The target is a polyketide cyclase from Chloroflexota.

Target sequence: MRHFKHQQTTHASKATIWDIWRDVVHWPEWDIELEQATLPGDFVLGAFGTLKAKNSPEGRFEITELTEGESFTFIVRLPLSRLEIAHYFVDSEQTIFVHDVAFRGTLGWLFGMLLGQKYATALPHAMELIQHKAERWFIKPA

Starting minibinder sequence: EMSFEEAIERKYGRKFSPKQLKKLEKQAKKLGKKFEKEAKHLSDEETQELGDRLQMEFNRFVAEVAEEE

The predicted pose of the binder on its target:
């Protein structure tokens, strides 16, 4: 199985990172490959939403793992395969959050080859933008 | 949703006939099964090297199929 993951350290709390993660409609603010993201219902296990990446048709995602305040994973289905993006924390004193992108299934290796370089290149920058967004929250009064 | 055809055409910068796409998909499934089987016993580094070799094999196969019209 091929996967691409990145860890990012931040002074912000886990709760702040969680609030950014669950705020699906604003994912394009830190994921520059996204034009739009939607989640019509609640952010819960089994929820379906949509993703529109640049130069791609709109796709549907499903939340397949969710432990409130700790982790969640969504999938996007591909021919005989799926893209899985896991989001979780490393146990440490300072907040360390992880995005772990995996291509699974019989054709997962192939779609990892075709699409994976984009994710490998984009992850560090996207997560740096999350860090900056989260840390600006500390500056606000309240 | 991204189809196999769209992914292939984006990666290689060209269109393929339905017959060509069927050949490419069959080869992709073959290599994917090979990868799944062989990677089970490999370190992360060895898995990356296997992936790189299969990528080169697939690239060559795409070139051969493209020359068939």
């Amino acid at each position: 199985m091929r996967h691409f993951k990145h860890q990012q350290t931040t002074h912000a709390s886990k709760a702040t990172i969680w609030d950014i993660w669950r705020d699906v409609v604003h994912w394009p603010e830190w994921d520059i490959e996204l034009e739009q993201a939607t989640l019509p219902g609640d952010f819960v296990l089994g929820a379906f939403g949509t993703l529109k990446a640049k130069n791609s048709p709109e796709g549907r995602f499903e939340i397949t793992e969710l432990t409130e305040g700790e982790s969640f994973t969504f999938i996007v289905r591909l021919p005989l395969s799926r893209l899985e993006i896991a989001h979780y924390f490393v146990d440490s004193e300072q907040t360390i959050f992880v995005h772990d992108v995996a291509f699974r299934g019989t054709l997962g290796w192939l779609f990892g080859m075709l699409l994976g370089q984009k994710y490998a290149t984009a992850l560090p920058h996207a997560m740096e933008l999350i860090q900056h967004k989260a840390e600006r929250w500390f500056i606000k009064p309240a | 949703e991204m189809s196999f055809e769209e992914a292939i055409e984006r990666k290689y910068g060209r269109k393929f006939s339905p017959k060509q796409l069927k050949k490419l998909e069959k080869q992709a499934k073959k290599l994917g099964k090979k990868f799944e089987k062989e990677a089970k016993h490999l370190s992360d580094e060895e898995t990356q090297e296997l992936g790189d070799r299969l990528q080169m094999e697939f690239n060559r196969f795409v070139a051969e199929v493209a020359e068939e019209e």

All structures and binding effects described here are predicted by computation, and none has been measured.

## Mutant 1

The first parent is the starting design, which cannot be placed reliably on the target, so its residues have no known partners. I8R puts a charge into the binder's first helix, and F35M removes an aromatic ring from its second. The mutant is predicted to bind more weakly. Its placement is also uncertain, leaving no contacts to explain the loss.

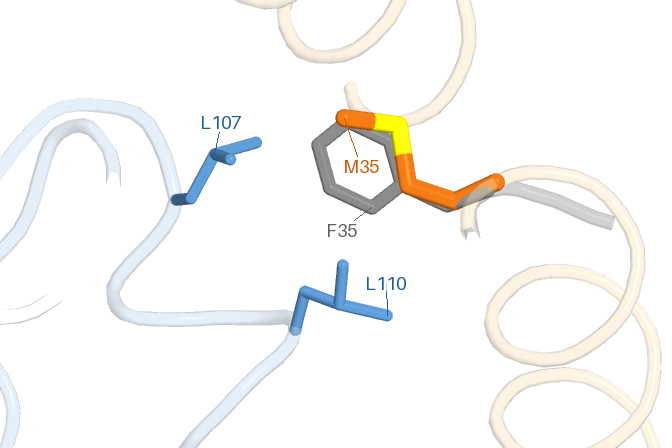
F35M near target Leu107 and Leu110, with the old binder laid onto the new pose (old side chain gray, new orange, target blue). These views use one predicted model apiece and draw its polar contacts as dashes; only those that persist from model to model count as bonds in the text.

## Mutant 2

F4V shrinks one side chain of the first helix, while A7W greatly enlarges another. Predicted binding is reduced. Without a dependable pose, the cost of losing one ring cannot be separated from that of adding the other.

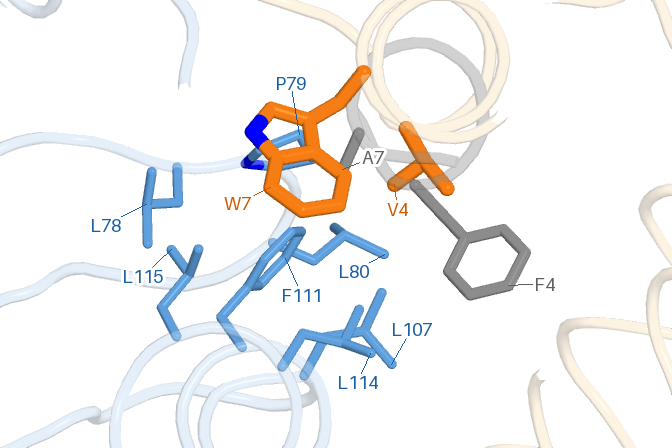
A7W and F4V near target Leu78, Pro79 and Phe111, with the old binder laid onto the new pose.

## Mutant 3

R10K and Y12L in the first helix accompany L54M in the third. Predicted binding is essentially unchanged. The edits preserve charge and keep hydrophobic bulk, which may explain their small effect, though the pose remains unresolved.

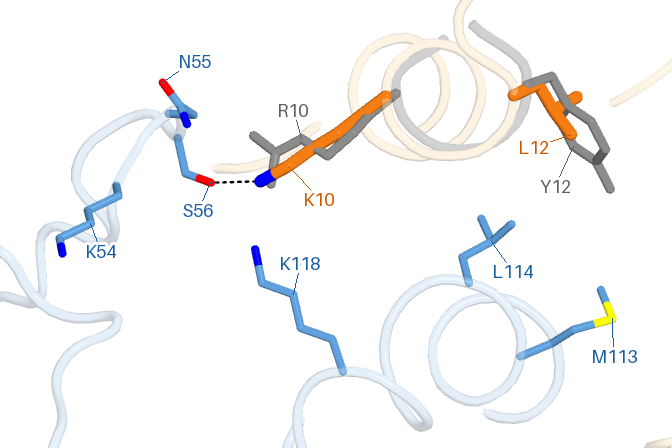
R10K and Y12L near target Asn55, Ser56 and Leu114.

## Mutant 4

R10K returns with its neighbor K11L, which trades a charge for a hydrophobic branch. The mutant is predicted to bind about as well as the parent, and it still has no settled position on the target.

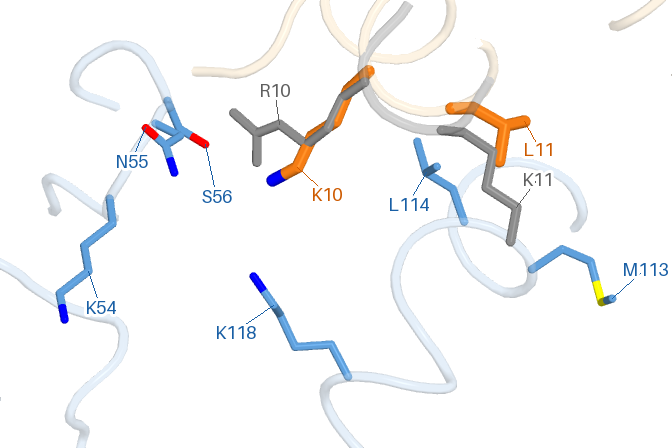
R10K and K11L near target Ser56, Met113 and Leu114.

## Mutant 5

K11W, G32H and L54F add a ring to each of the three helices. This design is predicted to bind more weakly. The extra bulk may be hard to accommodate, but there are no trustworthy contacts to confirm it.

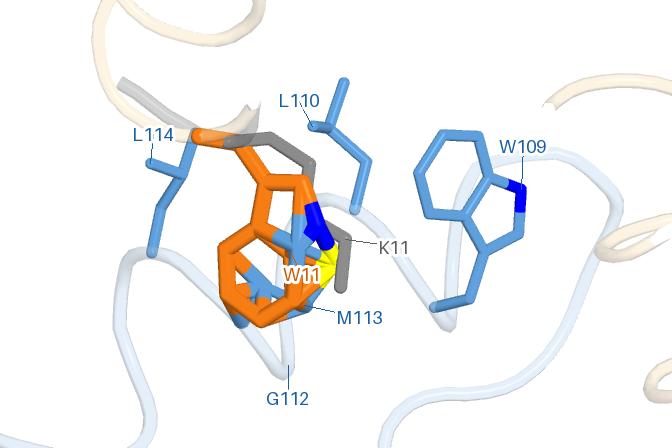
K11W near target Met113 and Leu114, with the old binder laid onto the new pose.

## Mutant 6

In the second helix, F35Y adds a hydroxyl to a ring and E36R reverses a charge. Predicted binding stays level, with the placement still in doubt. The edits could be individually neutral or could offset each other.

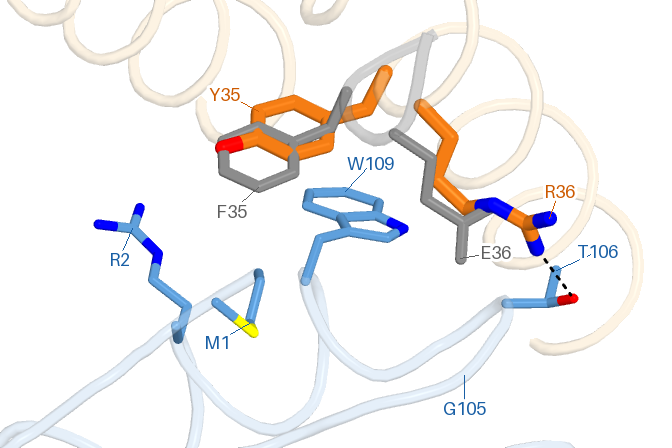
F35Y and E36R near target Arg2, Thr106 and Trp109.

## Mutant 7

E36R is now paired with L31K, making the second helix more positive still. Predicted binding is about the same. Since neither design has a clear pose, this says little about what these positions need in a formed interface.

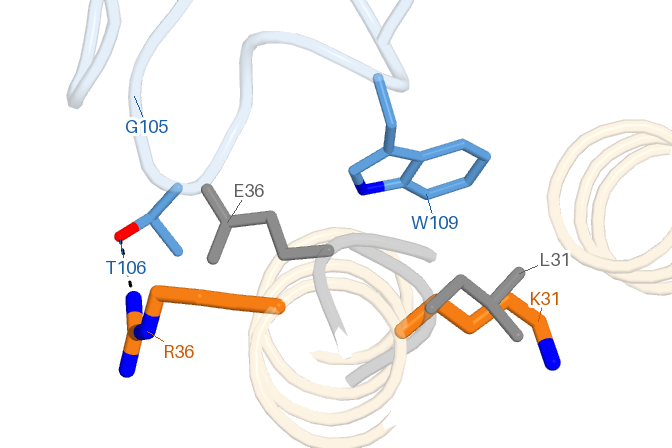
E36R and L31K near target Gly105, Thr106 and Trp109.

## Mutant 8

G32I gives the second helix a branched side chain where it had none, and Q48T shortens a polar residue in the third. Predicted binding falls. Both new residues branch close to the backbone, which helices tend to disfavor, but the uncertain pose offers no evidence on the cause.

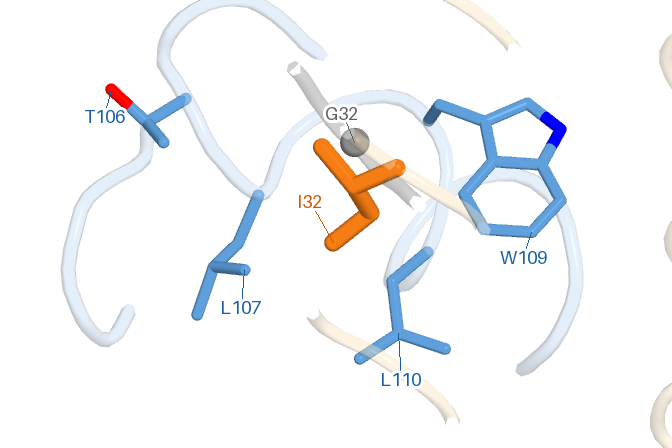
G32I near target Thr106, Leu107, Trp109 and Leu110.

## Mutant 9

A7K and R10Y alter the first helix, alongside G32H in the second. The mutant is predicted to bind more weakly, again without a reliable placement. Every replacement of binder Gly32 so far has accompanied a loss, hinting that space is tight there, although none was tested alone.

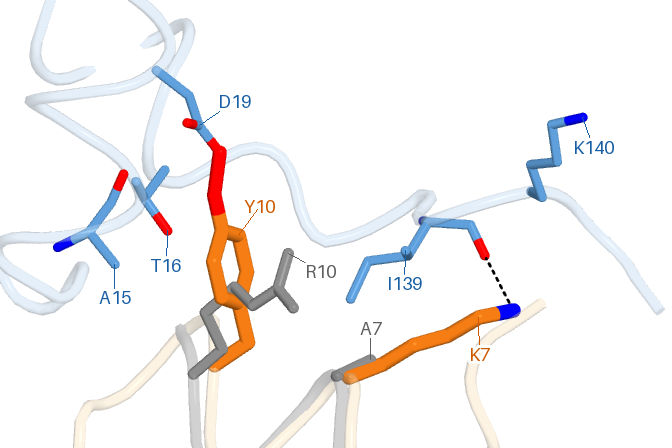
R10Y and A7K near target Ala15, Asp19 and Ile139, with the old binder laid onto the new pose.

## Mutant 10

F4E and E6A rearrange charge in the first helix, and L31V shortens a side chain in the second. Predicted binding is reduced. Losing hydrophobic surface is a plausible cause, though no contacts can be assigned.

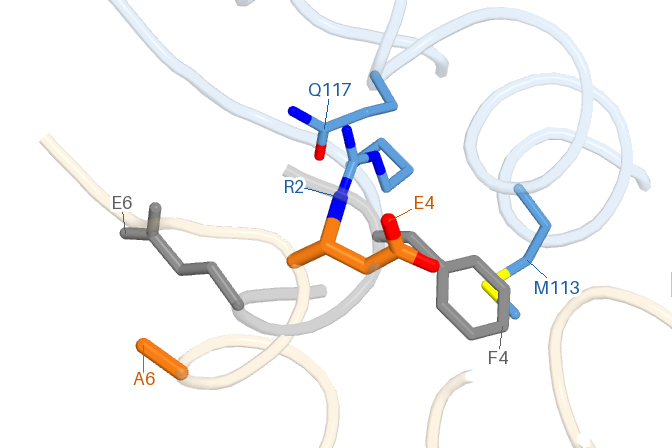
F4E and E6A near target Arg2, Met113 and Gln117, with the old binder laid onto the new pose.

## Mutant 11

E6T removes a negative charge from the first helix, and Q48D adds one to the third. Neither old residue has a known partner. The mutant is predicted to bind more tightly and becomes the parent. It now adopts a credible pose, yet neither Thr6 nor Asp48 of the binder touches the target consistently, so their contacts do not explain the gain.

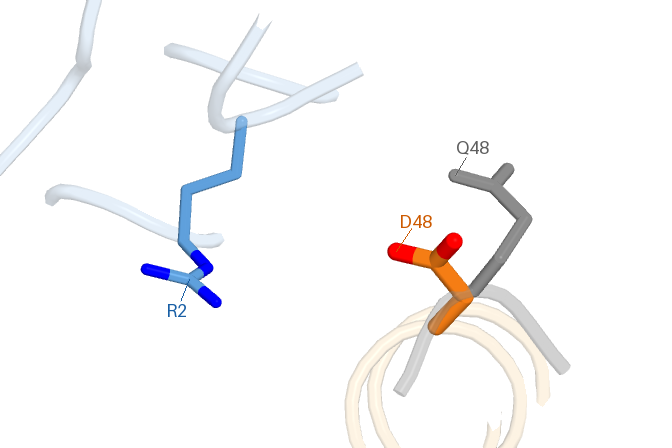
Q48D near target Arg2.

## Mutant 12

A7G removes a methyl group that rests against target Phe111, and F58M replaces a third-helix ring that lies on target Trp109 and Leu110. Predicted binding is reduced, and the pose becomes uncertain again. Both edits probably weaken hydrophobic packing, and glycine may also loosen the helix.

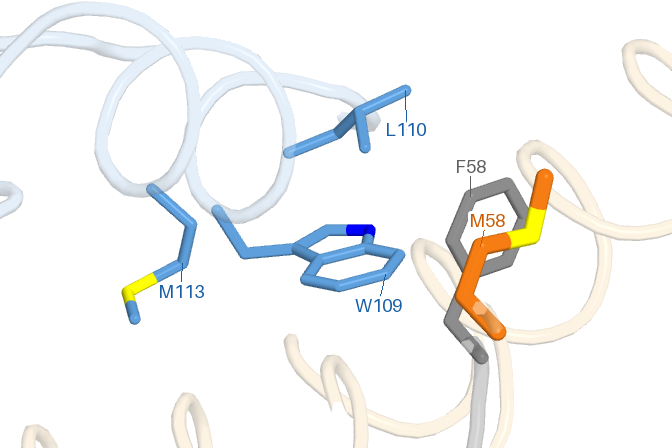
F58M near target Trp109, Leu110 and Met113.

## Mutant 13

K29R, L31K and E36A all fall in the second helix. In the parent, Lys29 leans on target Leu80, Leu31 meets target Trp109, and Glu36 sits against target Thr106, hydrogen bonding to its side chain and backbone. The mutant is predicted to bind more weakly and loses its defined pose. Alanine cannot make those hydrogen bonds, and lysine may cover the tryptophan less well. L31K passed without a net loss in mutant 7, but that parent had no settled interface to disturb.

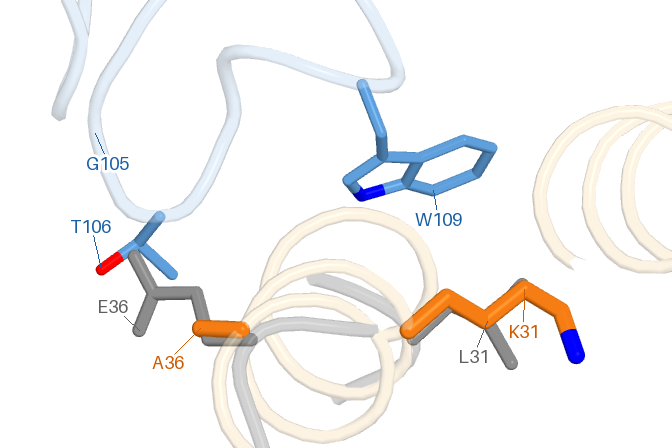
E36A and L31K near target Thr106 and Trp109, with the mutant laid onto the parent's pose.

## Mutant 14

The edits are R10S, A28M and F35V. Binder Arg10 hydrogen bonds to target Ser56, Ala28 grazes target Leu107, Trp109 and Leu110, and Phe35 contacts target Arg2 and Trp109. Predicted binding drops sharply, and no reliable pose survives. Methionine may crowd a space suited to alanine, while valine and serine may be too short to reach the old partners.

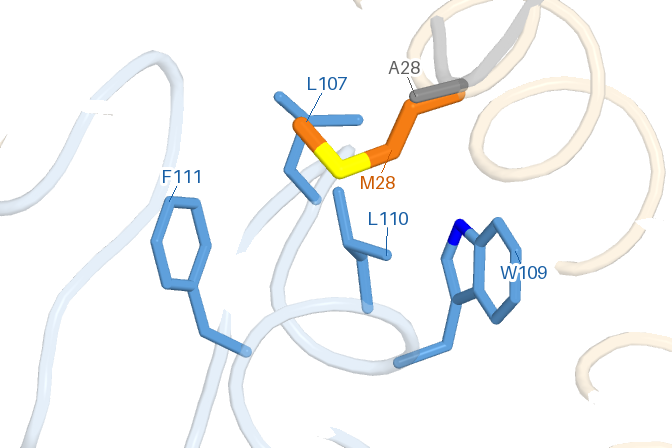
A28M near target Leu107, Trp109 and Leu110, with the mutant laid onto the parent's pose.

## Mutant 15

F35Y modifies the ring that meets target Arg2 and Trp109, and Q55A trims a third-helix residue lying against target Met113. The mutant is predicted to bind much more tightly and becomes the parent.

Binder Tyr35 keeps Trp109 but leaves Arg2, which now forms a salt bridge with binder Asp48. Binder Ala55 still touches Met113. In the first helix, Ile8 gains contact with target Leu114, and Lys11 hydrogen bonds to the backbone of target Met113. The smaller residue at 55 may let the helices settle closer. However, F35Y has otherwise appeared only with E36R, for no net change, so neither edit can take sole credit.

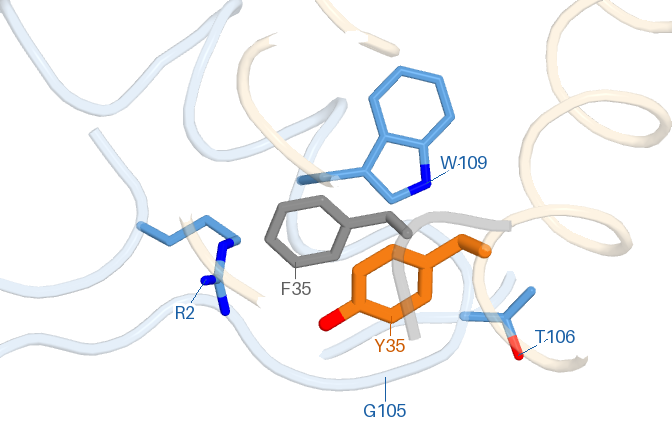
F35Y near target Arg2, Thr106 and Trp109.

## Mutant 16

E1Q, A7F and A55K are combined. Binder Glu1, in the terminal loop, makes a backbone-to-backbone hydrogen bond with target Glu58, while Ala7 and Ala55 touch target Phe111 and Met113, respectively. Predicted binding is greatly reduced.

Binder Gln1 keeps its bond and adds one to the backbone of target Arg60. Phe7 reaches target Leu114 as well as Phe111, and Lys55 shifts from target Met113 to Leu114. Binder Met2 moves from target Leu78 to Pro57, and Phe4 gains target Pro79 and Leu107, but Ile8 loses target Leu114 and Arg10 loses target Ser56. Larger side chains at the two alanine sites seem to displace the first helix.

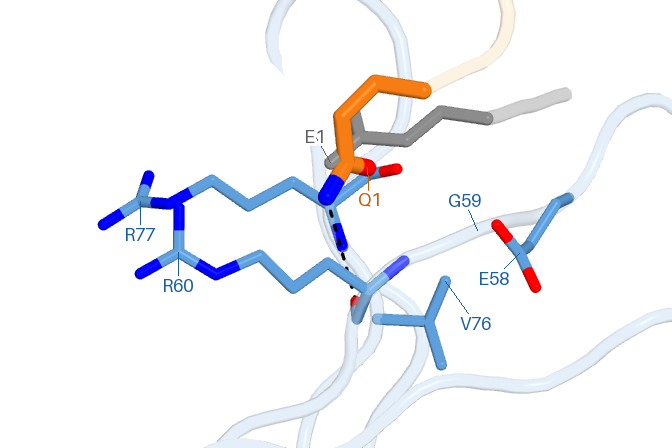
E1Q near target Glu58, Gly59 and Arg60.

## Mutant 17

A7W enlarges the residue facing target Phe111, and R10L replaces the one hydrogen bonded to target Ser56. This mutant is predicted to bind far more weakly.

Binder Trp7 touches target Leu78, Pro79, Phe111 and Leu115, and Leu10 meets target Pro57 without a hydrogen bond. As in mutant 16, binder Met2 exchanges target Leu78 for Pro57, Phe4 gains target Pro79, and Ile8 loses target Leu114. The backbone bond to target Glu58 also disappears. The repeated pattern suggests that a ring at position 7 makes its own contacts at its neighbors' expense.

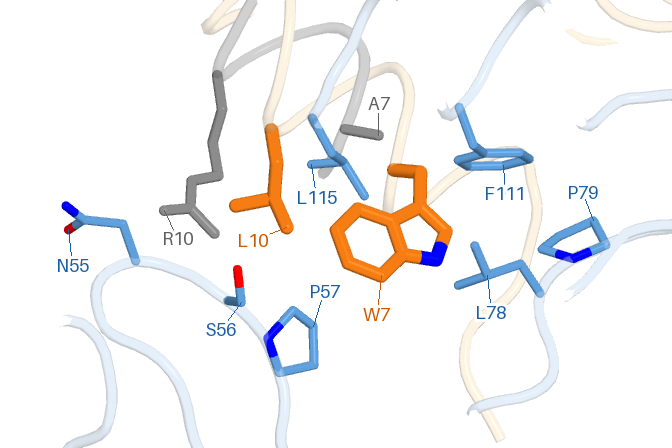
A7W and R10L near target Pro57, Leu78, Pro79 and Phe111.

## Mutant 18

L31M and F58Y are conservative edits to two residues touching target Trp109, the second of which also meets target Leu110. Predicted binding is reduced by a wide margin. Both new residues keep those partners, but binder Lys11 loses its hydrogen bond to the backbone of target Met113. The contacts only partly explain so large a drop. A hydroxyl in hydrophobic surroundings or a more flexible chain at 31 could contribute.

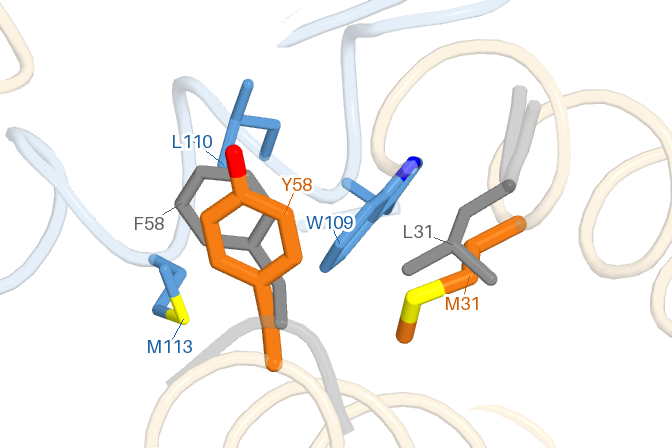
F58Y and L31M near target Trp109, Leu110 and Met113.

## Mutant 19

E1S and R10N shorten the residues hydrogen bonded to target Glu58 and Ser56, respectively. E25W replaces a second-helix residue with no lasting target partner. Predicted binding is improved, and the edits are kept.

Binder Ser1 retains the backbone bond to Glu58, Asn10 bonds to the backbone of target Asn55, and Trp25 spreads over target Pro79, Leu80 and Leu107. This ring appears to cover hydrophobic loop surface without displacing other contacts, though its contribution is not isolated.

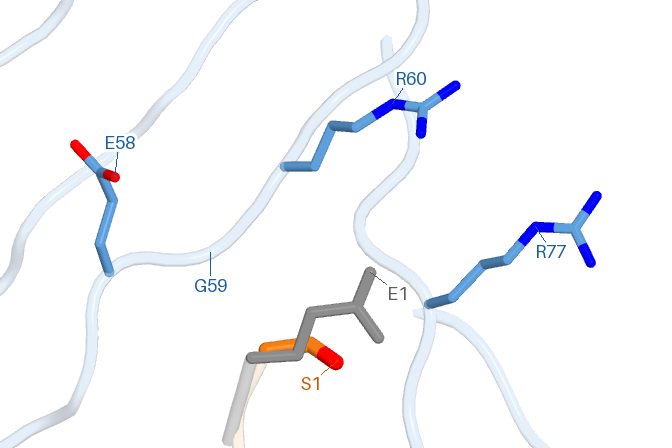
E1S near target Glu58, Gly59 and Arg60.

## What the target favors

Mutant 19 is the best design overall. It carries E1S, E6T, R10N, E25W, F35Y, Q48D and Q55A, has a confidently modelled interface, and is predicted to bind much more tightly than the starting design.

Final sequence: SMSFETAIENKYGRKFSPKQLKKLWKQAKKLGKKYEKEAKHLSDEETDELGDRLAMEFNRFVAEVAEEE

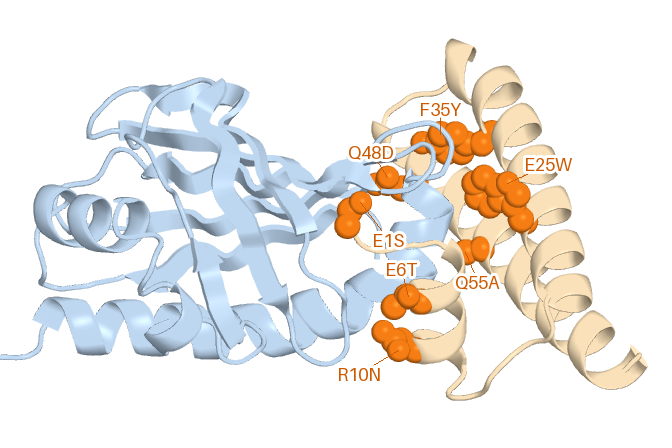
The final complex, with the target pale blue, the binder pale orange and side chains that differ from the start as orange spheres.

The predictions favor hydrophobic coverage of the target helix spanning Trp109 to Leu115. Binder Leu31, Tyr35, Leu54 and Phe58 surround target Trp109, while binder Phe4, Ala7, Ile8 and Ala55 meet target Leu110, Phe111, Leu114 and Met113, respectively. On the nearby target loops, there is room for a large aromatic at binder position 25.

Polar contacts complete the preferred interface: the backbone of binder residue 1 with target Glu58, binder Asn10 and Lys11 with the backbones of target Asn55 and Met113, binder Glu36 with target Thr106, and binder Asp48 with target Arg2.

Because the edits came in groups, advice on single positions remains an inference. The predictions favor keeping binder positions 7, 28 and 55 as alanine, and probably 32 as glycine. They argue against shrinking the ring at 35, removing the hydrogen bonding at 36, or replacing Leu31 and Phe58, even with similar residues.